Designing an antibody Fv against ZapA

The target is the cell division protein ZapA from Aerococcaceae: MERNLRFKAKIAGKEYTIVGQKSALHLNSVVDIVNNQLQQLTELTPELSNEDRSILMSVNAISDQLMKEQQILELEKEIEQLKTQIESKQSARPNYSRRDQSNSHQVPYERE

The starting binder is an antibody Fv: VH: QITLKESGPTLVKPTQTLTLTCTVSGFSLRYSAVHWIRQPPGKALEWLGVIFFGGLKQYNAAFMSRLTITKDNSKNQVVLTMNNMDPVDTATYYCARSDYFDHSLDYWGQGTLVTVSS VL: DIQMTQSPSSLSASVGDRVTITCKASQDIGDDLAWYQQKPGKAPKLLIYDAKKLETGVPDRFSGSGYGTDFTFTISSLQPEDIATYFCQQSDETPVTFGQGTKLEIK

Computed backbone of the complex, before any changes:
């Protein structure tokens, strides 16, 4: 059973209780970001209500999430390309050995 | 290359204020939290506090009345101020970095020994 | 505050031995547990984060396990360079707290 944590946060001057699986240190970081983004929106859009700014912040957060998901997909593709390159090089190496600890004077066989 | 380095006085008299500066390189304070931790000689590590990338601060309640952490993102500096120093505060002081995903302290400064004596 | 209790306080072992250190949290911290190595005169070095994940560049003879309150750190085959003090640390809530340390020596 995953633990269910309660975290008290102050966001835009109001107190909230956040319930979930994340640590207090993680949620401190999230709240820090939220408060900074809301402050920036207040400076850019002083005419909007706090509700409207919160909606704009949500739109920005989803946009950032979609950009990050695209970056993850591109990185996963790059990882697969690199794995294929490594496998190609390993197939083409006639003497590749992870257990090769050769010495210039070593004989072929020895008991441990 | 990621580095943190503590600088400031190594000898402080009782009742004086300690000011230590953590200078960072190879990463941005806009995307990392910096913690202050101390280690009295031969004793366990004691966490003092943290400043998050957006400026949120949290302090150990045991030191909260005399502790201030600030930062300047453009100077790559995090500053610890600790008032009313006492000989029991003699310790090696470290700054260390964490990110918002695992919160472990992945990079530490070398530490600076601060001795509090008359 | 979450108290972290390590066991044993000190340990002596031979090169090649399997070494086990335990850490107990005073409350459920999930997997928010890290292990550090500290050599004399040096800052701690992160070895394990999230209870079981190996930090980049750390030899795979080091491992961690556990969830909730009981955690284990293992060196599968002790090497001479592993002489150090080892600490656990919880990162579930502030104040961040550390175990008292385990001093590891070679026989």
């Amino acid at each position: 059973m995953e633990r269910n944590l309660r975290f008290k946060a102050k966001i835009a001057g109001k107190e909230y209780t956040i319930v979930g699986q994340k640590s207090a240190l993680h949620l401190n970081s999230v709240v820090d970001i939220v408060n900074n983004q809301l402050q920036q929106l207040t400076e850019l859009t002083p005419e909007l209500s706090n509700e409207d700014r919160s909606i704009l912040m949500s739109v920005n957060a989803i946009s950032d999430q979609l950009m990050k998901e695209q970056q993850i997909l591109e990185l996963e593709k790059e990882i697969e390309q690199l794995k294929t390159q490594i496998e190609s090089k390993q197939s083409a190496r006639p003497n590749y050995s992870r257990r090769d600890q050769s010495n210039s004077h070593q004989v072929p066989y020895e008991r441990e | 290359q990621i580095t943190l380095k503590e600088s400031g006085p190594t000898l402080v008299k009782p009742t004086q204020t300690l000011t230590l500066t953590c200078t960072v390189s190879g990463f941005s304070l806009r995307y990392s939290a910096v913690h202050w931790i101390r280690q009295p000689p031969g004793k366990a590590l004691e966490w003092l506090g943290v400043i998050f990338f957006g400026g949120l601060k949290q302090y150990n309640a045991a030191f909260m009345s005399r502790l201030t952490i600030t930062k300047d993102n453009s100077k790559n500096q995090v500053v610890l101020t600790m008032n009313n120093m006492d000989p029991v505060d003699t310790a090696t002081y470290y700054c260390a970095r964490s990110d918002y995903f695992d919160h472990s302290l992945d990079y530490w400064g070398q530490g600076t020994l601060v001795t509090v004596s008359s | 505050d979450i108290q972290m209790t390590q066991s044993p306080s000190s340990l002596s072992a031979s090169v090649g031995d399997r070494v086990t250190i335990t850490c107990k949290a005073s409350q459920d911290i999930g997997d928010d547990l890290a292990w550090y190595q500290q050599k004399p005169g040096k800052a701690p070095k992160l070895l394990i984060y999230d209870a079981k994940k190996l930090e980049t560049g750390v030899p795979d003879r080091f491992s961690g396990s556990g969830y909730g309150t009981d955690f284990t750190f293992t060196i599968s085959s002790l090497q001479p360079e592993d002489i150090a003090t080892y600490f656990c640390q919880q990162s579930d809530e502030t104040p961040v707290t550390f175990g008292q340390g385990t001093k590891l020596e070679i026989k």

The site on ZapA combines the N-terminus (Met1 to Arg3), a loop (Gln21 to Ser23) and a helical surface running from Ala24 to Asn36. Numbering is sequential along each chain. Binder residues are marked heavy or light, and unmarked residues are ZapA's. All structures and binding outcomes here are computed, not measured.

Each mutant is made from the best design so far, the template, and compared with it.

1. The first swap is light Asp28→Leu in CDR-L1. The model cannot place the starting Fv reliably, so the aspartate's contacts are unknown. The swap is predicted to impair binding. The mutant's placement is also uncertain, leaving no structural explanation.

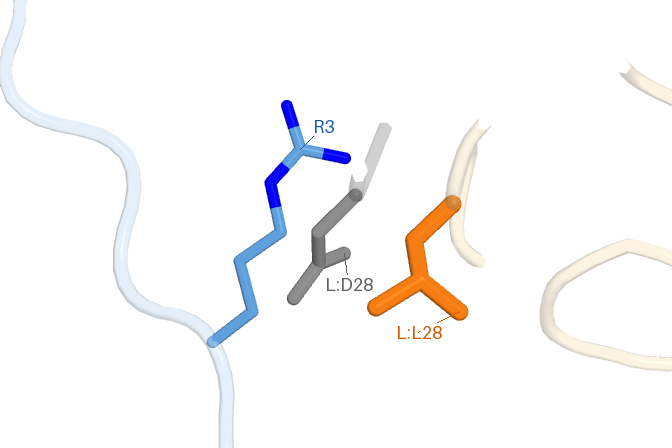
Light Asp28→Leu beside Arg3, with the old side chain gray, the new one orange and target residues blue. The close-ups each come from a single predicted structure, whose polar contacts are dashed; the text counts only contacts that most of the models share.

2. Heavy Leu56→Lys in CDR-H2 comes with light Glu93→Asp in CDR-L3, again with no known prior contacts. Predicted binding is about the same, and the template stays. The lysine lies against Asn28 and Asp32, its backbone hydrogen-bonding to the latter, while the aspartate meets Ala24. These contacts bring no clear advantage.

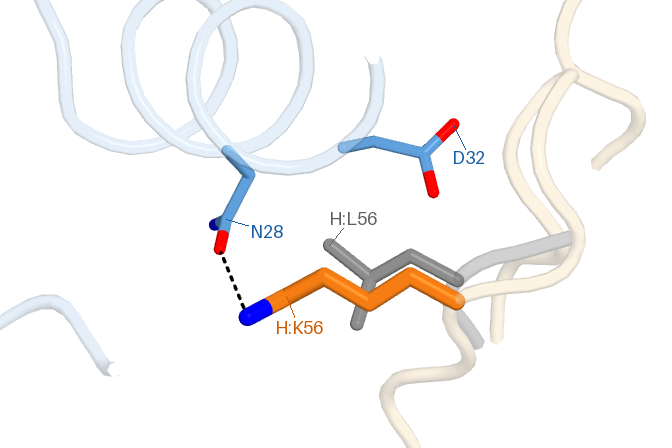
Heavy Leu56→Lys with Asn28 and Asp32.

3. Heavy Phe53→Val in CDR-H2 and heavy Tyr100→Arg in CDR-H3 replace two aromatics whose partners are unknown. The modelled interface improves greatly, and this mutant becomes the template. The valine rests against Ile33 and hydrogen-bonds through its backbone to Asp32, while the arginine finds no lasting partner. A compact hydrophobic side chain may let CDR-H2 approach the helix, but neither swap is tested alone.

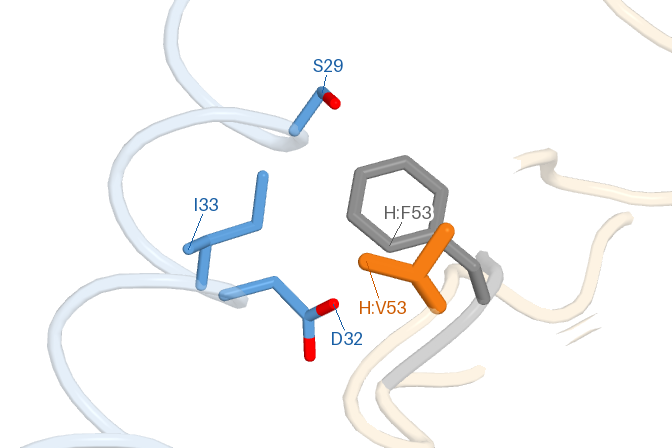
Heavy Phe53→Val with Ser29, Asp32 and Ile33.

4. Light Gly30→Ser changes a residue that grazes Arg3, and light Pro95→Ser one with no consistent hold on ZapA. The mutant is far less likely to bind, by the model, and can no longer be placed reliably. Glycine and proline both influence loop shape, so either swap could disturb it.

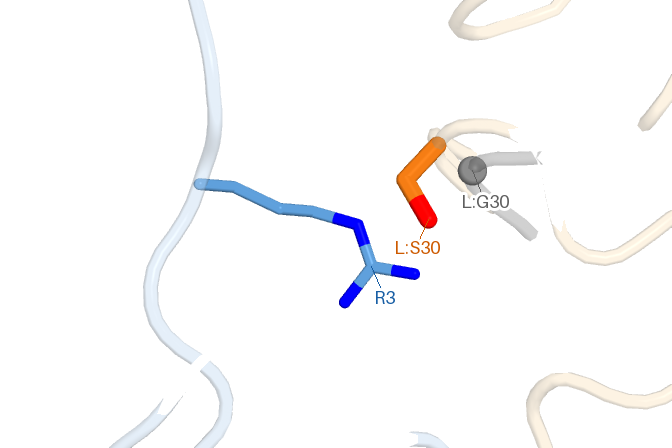
Light Gly30→Ser near Arg3.

5. Heavy Val53→Arg is paired with light Asp28→Tyr. The valine engages Asp32 and Ile33, and the aspartate lies against Arg3, bonding to it through the backbone. This mutant underperforms in silico. The arginine still touches Ile33 but lacks the backbone bond to Asp32, and the tyrosine lets go of Arg3. Either loss could be responsible.

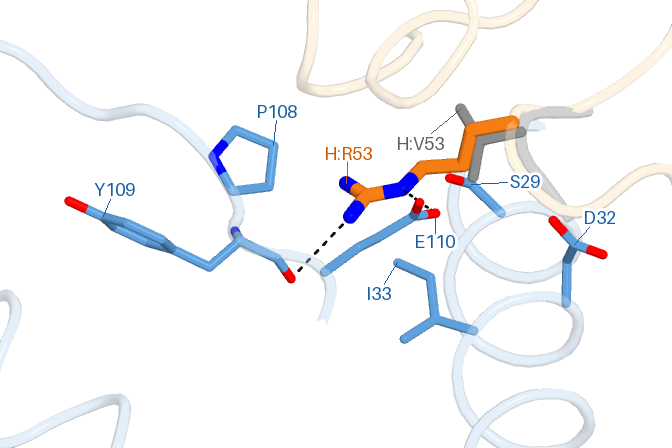
Heavy Val53→Arg with Ser29, Asp32 and Ile33, the old binder overlaid on the new pose.

6. Heavy His103→Ser removes a ring that contacts Leu25 and His26 and hydrogen-bonds to the latter. The modelled interface is about as good as before, and the swap is not kept. The serine makes no lasting contact, but heavy Asp102 now bonds to His26, which may compensate.

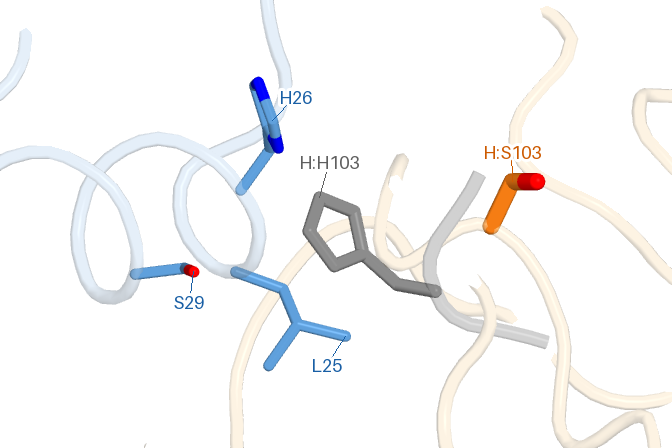
Heavy His103→Ser with Leu25, His26 and Ser29.

7. Heavy Leu56→Glu accompanies light Asp92→Lys. The leucine touches Asp32 and bonds to it through the backbone. The aspartate forms a salt bridge with Arg3 and backbone bonds with Ala24 and Leu25. Together the swaps are predicted to impair binding. In a shifted pose, the glutamate sits near the similarly charged Asp32, and the lysine trades the salt bridge for contacts with Gln21 and Ser23. Both charges appear poorly matched to the site.

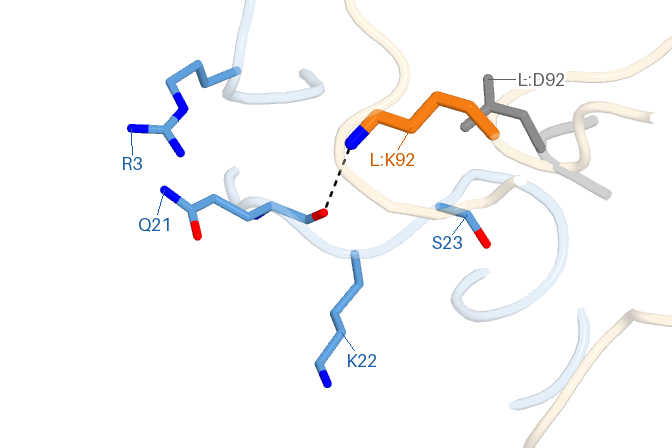
Light Asp92→Lys with Arg3, Gln21, Lys22 and Ser23.

8. Heavy Arg100→Ala replaces a residue with no regular ZapA partner, and light Thr94→Ile one that brushes Leu25. By the model, the result is less likely to bind. The alanine's backbone bonds to His26 and the isoleucine leans on Leu25, but light Asp92 loses its backbone bond to Leu25. That loss may matter, though the contacts do not settle the cause.

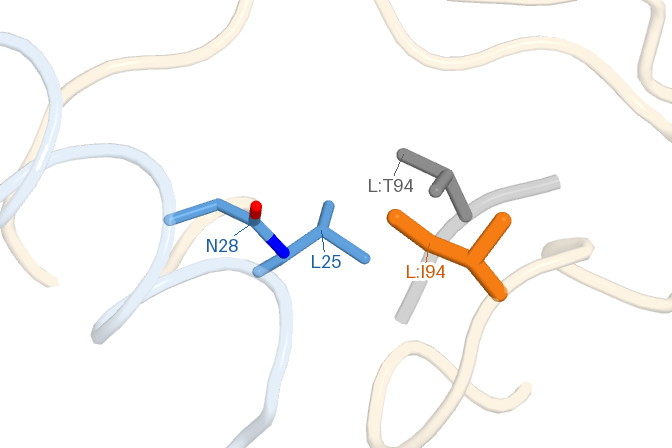
Light Thr94→Ile with Leu25 and Asn28.

9. Heavy His103→Met and light Gly30→Asp alter the histidine lying on Leu25 and His26 and the glycine skimming Arg3. The modelled interface deteriorates sharply, leaving no dependable pose. Since serine is tolerated at heavy 103, the glycine swap is a suspect, although methionine may cause its own trouble.

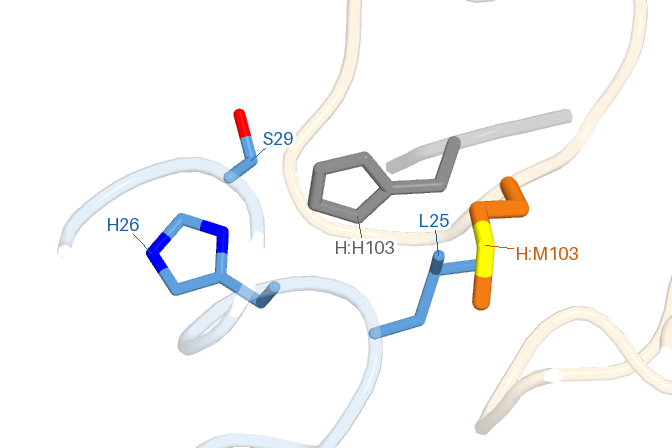
Heavy His103→Met with Leu25, His26 and Ser29, the mutant overlaid on the earlier pose.

10. Light Asp32→Tyr replaces a CDR-L1 residue that forms a salt bridge with Arg3. The mutant outperforms the template in silico and takes its place. The tyrosine spreads across Arg3, Lys22 and Ser23 and hydrogen-bonds to the Ser23 backbone. Aromatic rings sit well against the long side chains of arginine and lysine, and this broader contact probably outweighs the lost charge pair.

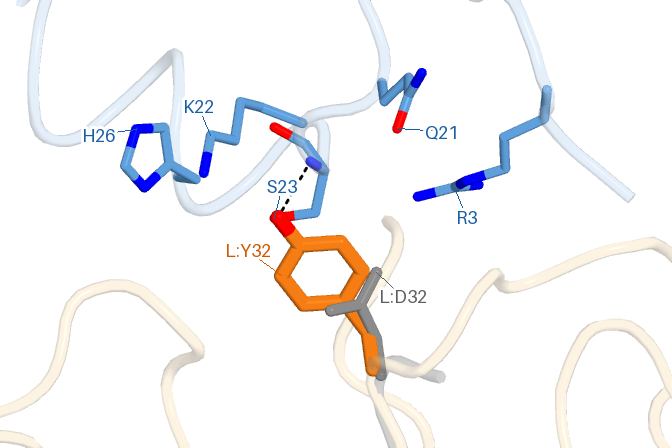
Light Asp32→Tyr with Arg3, Gln21, Lys22, Ser23 and His26.

11. Light Asp92→Val changes the residue that still pairs with Arg3 and bonds to the Ala24 backbone. It is predicted to impair binding. Valine makes backbone bonds with Ala24 and Leu25, but the salt bridge is gone, the pose moves, and light Tyr32 slips off Arg3 and Lys22. The charge seems to help hold this region in place.

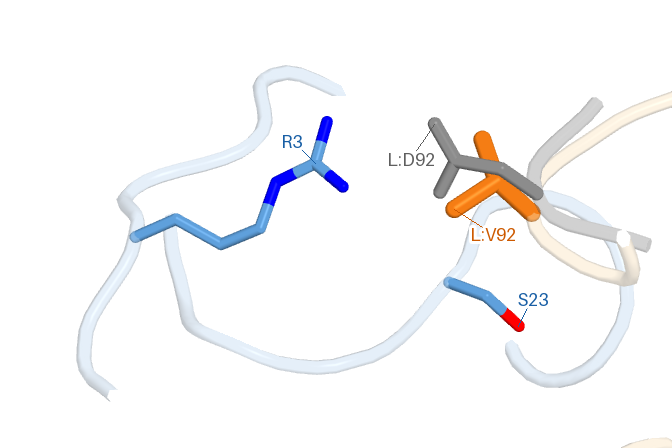
Light Asp92→Val with Arg3 and Ser23, the old binder overlaid on the new pose.

12. Heavy Val53→Asn is combined with heavy His103→Glu. The valine engages Asp32 and Ile33, while in this template the histidine touches Leu25 and bonds to Ser29. The pair underperforms by a wide margin in silico. The glutamate lies on Leu25 and His26 and the asparagine on Ile33, but both heavy 53 and heavy Phe52 lose contact with Asp32. A loosened CDR-H2 is one plausible cause.

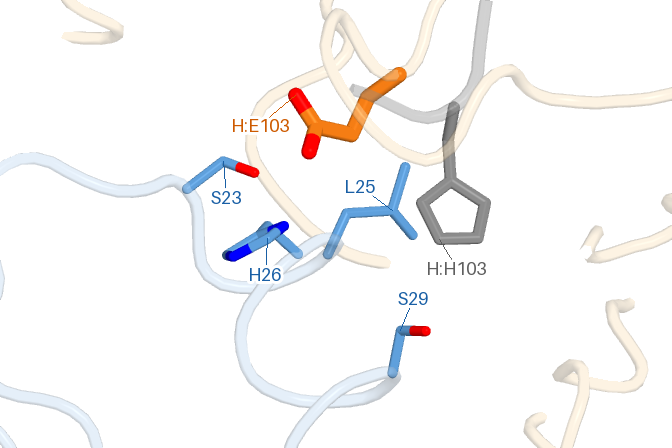
Heavy His103→Glu with Ser23, Leu25, His26 and Ser29.

13. Heavy Gly54→Ser adds a side chain where the backbone hydrogen-bonds to Asp32 and Asn36. The model finds this mutant much less likely to bind and cannot settle on a pose. The loop probably needs glycine's backbone angles, or lacks room for anything larger against the helix.

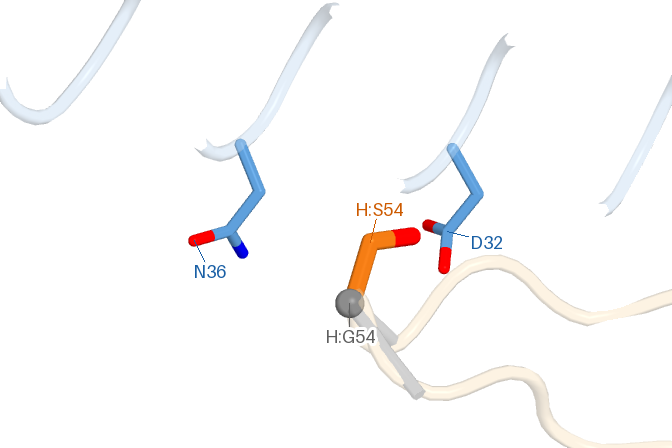
Heavy Gly54→Ser with Asp32 and Asn36, the mutant overlaid on the earlier pose.

14. Light Gly30→Asp, now alone, revisits the glycine at the edge of Arg3. The modelled interface deteriorates. The aspartate reaches Arg3 without forming a salt bridge, the pose shifts, and light Asp28 stops resting against that arginine. Along with mutants 4 and 9, this suggests that glycine helps preserve the fit of CDR-L1.

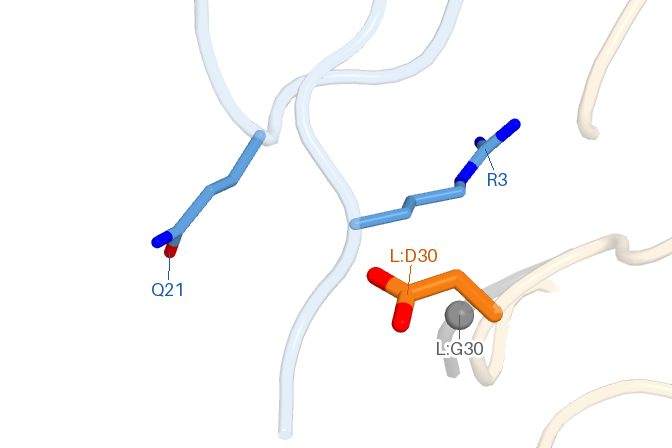
Light Gly30→Asp with Arg3 and Gln21.

15. Light Asp92→His puts a ring in place of Arg3's salt-bridge partner. This swap is predicted to impair binding. The histidine meets Leu5 and Ser23 and bonds to the Ala24 and Leu25 backbone, but the salt bridge disappears, as does light Asp28's bond to Arg3. As with lysine and valine, the missing negative charge is the likely problem.

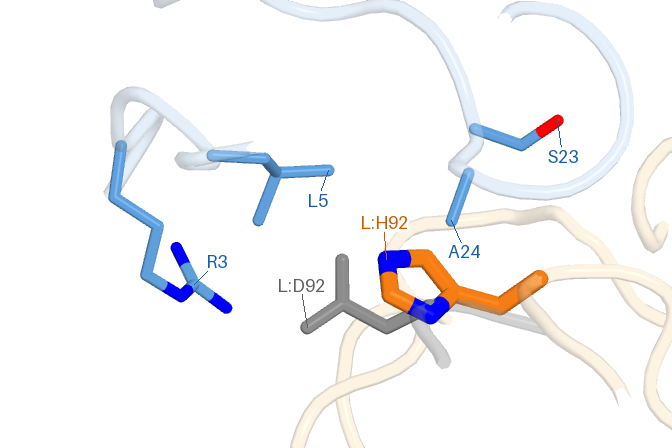
Light Asp92→His with Arg3, Leu5, Ser23 and Ala24.

16. Heavy Phe101→Thr removes a ring lying against His26 and Ser29, while light Ser91→Thr enlarges a residue that just reaches Ser23 and Leu25. The combination is predicted to improve binding and becomes the template. The pose shifts, with heavy Thr101 only brushing His26 and light Thr91 keeping the same faint contacts. The contacts do not explain the gain, and neither swap can take sole credit.

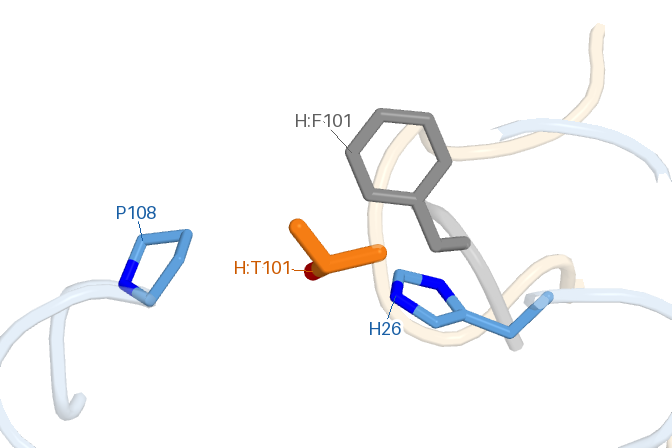
Heavy Phe101→Thr with His26 and Pro108, the old binder overlaid on the new pose.

17. Heavy Gln58→Phe replaces a side chain that hydrogen-bonds to Asn28. The mutant performs about equally in silico, so glutamine stays. The ring settles against Asn28 in a shifted pose, suggesting that packing can stand in for the hydrogen bond.

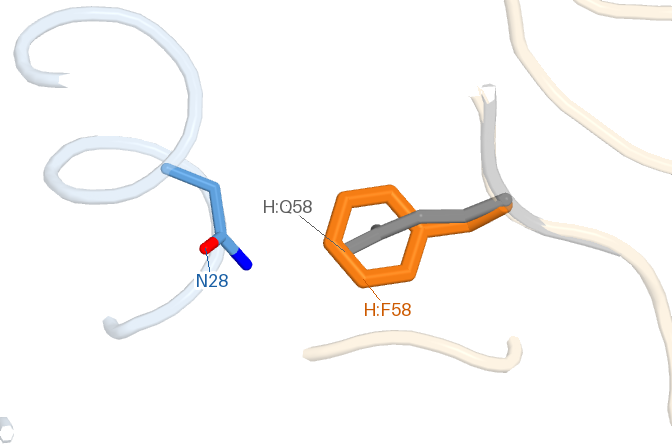
Heavy Gln58→Phe with Asn28, the old binder overlaid on the new pose.

18. Heavy Val53→Lys puts a positive charge where valine touches Ile33 and bonds through its backbone to Asp32. The mutant is less likely to bind, by the model. Lysine still reaches Ile33, but the pose moves and the bond is lost, with no salt bridge in exchange. The arginine and asparagine mutants lack the same bond, so valine probably seats the backbone better.

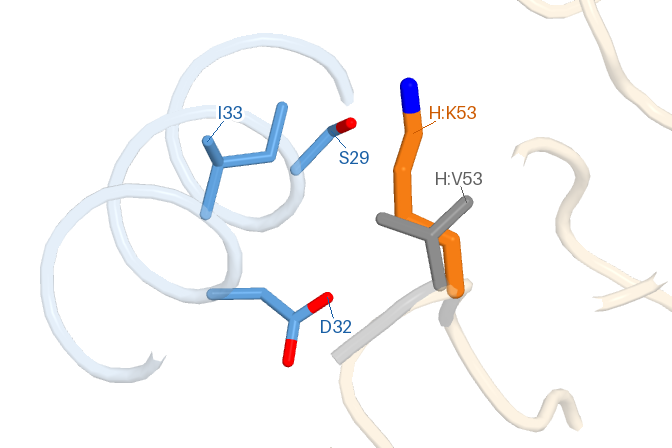
Heavy Val53→Lys with Ser29, Asp32 and Ile33.

The best design is mutant 16, which carries heavy Phe53→Val, heavy Tyr100→Arg, heavy Phe101→Thr, light Asp32→Tyr and light Ser91→Thr. It far outperforms the starting Fv in silico, with moderate confidence in its predicted interface.

Its sequence is: VH: QITLKESGPTLVKPTQTLTLTCTVSGFSLRYSAVHWIRQPPGKALEWLGVIFVGGLKQYNAAFMSRLTITKDNSKNQVVLTMNNMDPVDTATYYCARSDRTDHSLDYWGQGTLVTVSS VL: DIQMTQSPSSLSASVGDRVTITCKASQDIGDYLAWYQQKPGKAPKLLIYDAKKLETGVPDRFSGSGYGTDFTFTISSLQPEDIATYFCQQTDETPVTFGQGTKLEIK

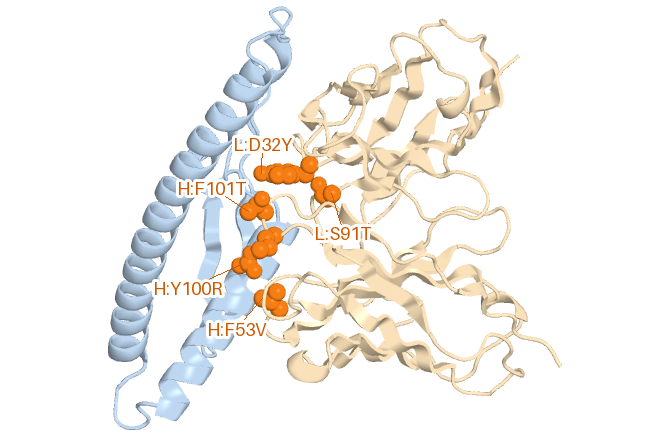
The final complex, with ZapA pale blue, the binder pale orange and side chains that differ from the start as orange spheres.

Along the ZapA helix, the predictions favor a closely fitted CDR-H2. Aromatic heavy Phe52 covers Leu25, Asn28, Ser29 and Asp32, compact hydrophobic heavy Val53 meets Ile33, and the backbones of heavy Val53, heavy Gly54 and heavy Leu56 bond to Asp32. Heavy Gln58 at Asn28 and heavy His103 at Leu25 and His26 are more forgiving, accepting phenylalanine and serine respectively.

Around Arg3, the predictions favor tyrosine at light 32 for broad packing and aspartate at light 92 for the salt bridge, supported by the backbone of light Asp28. They argue against long charged side chains at heavy 53, against replacing the glycines at heavy 54 and light 30, and against giving up the negative charge at light 92.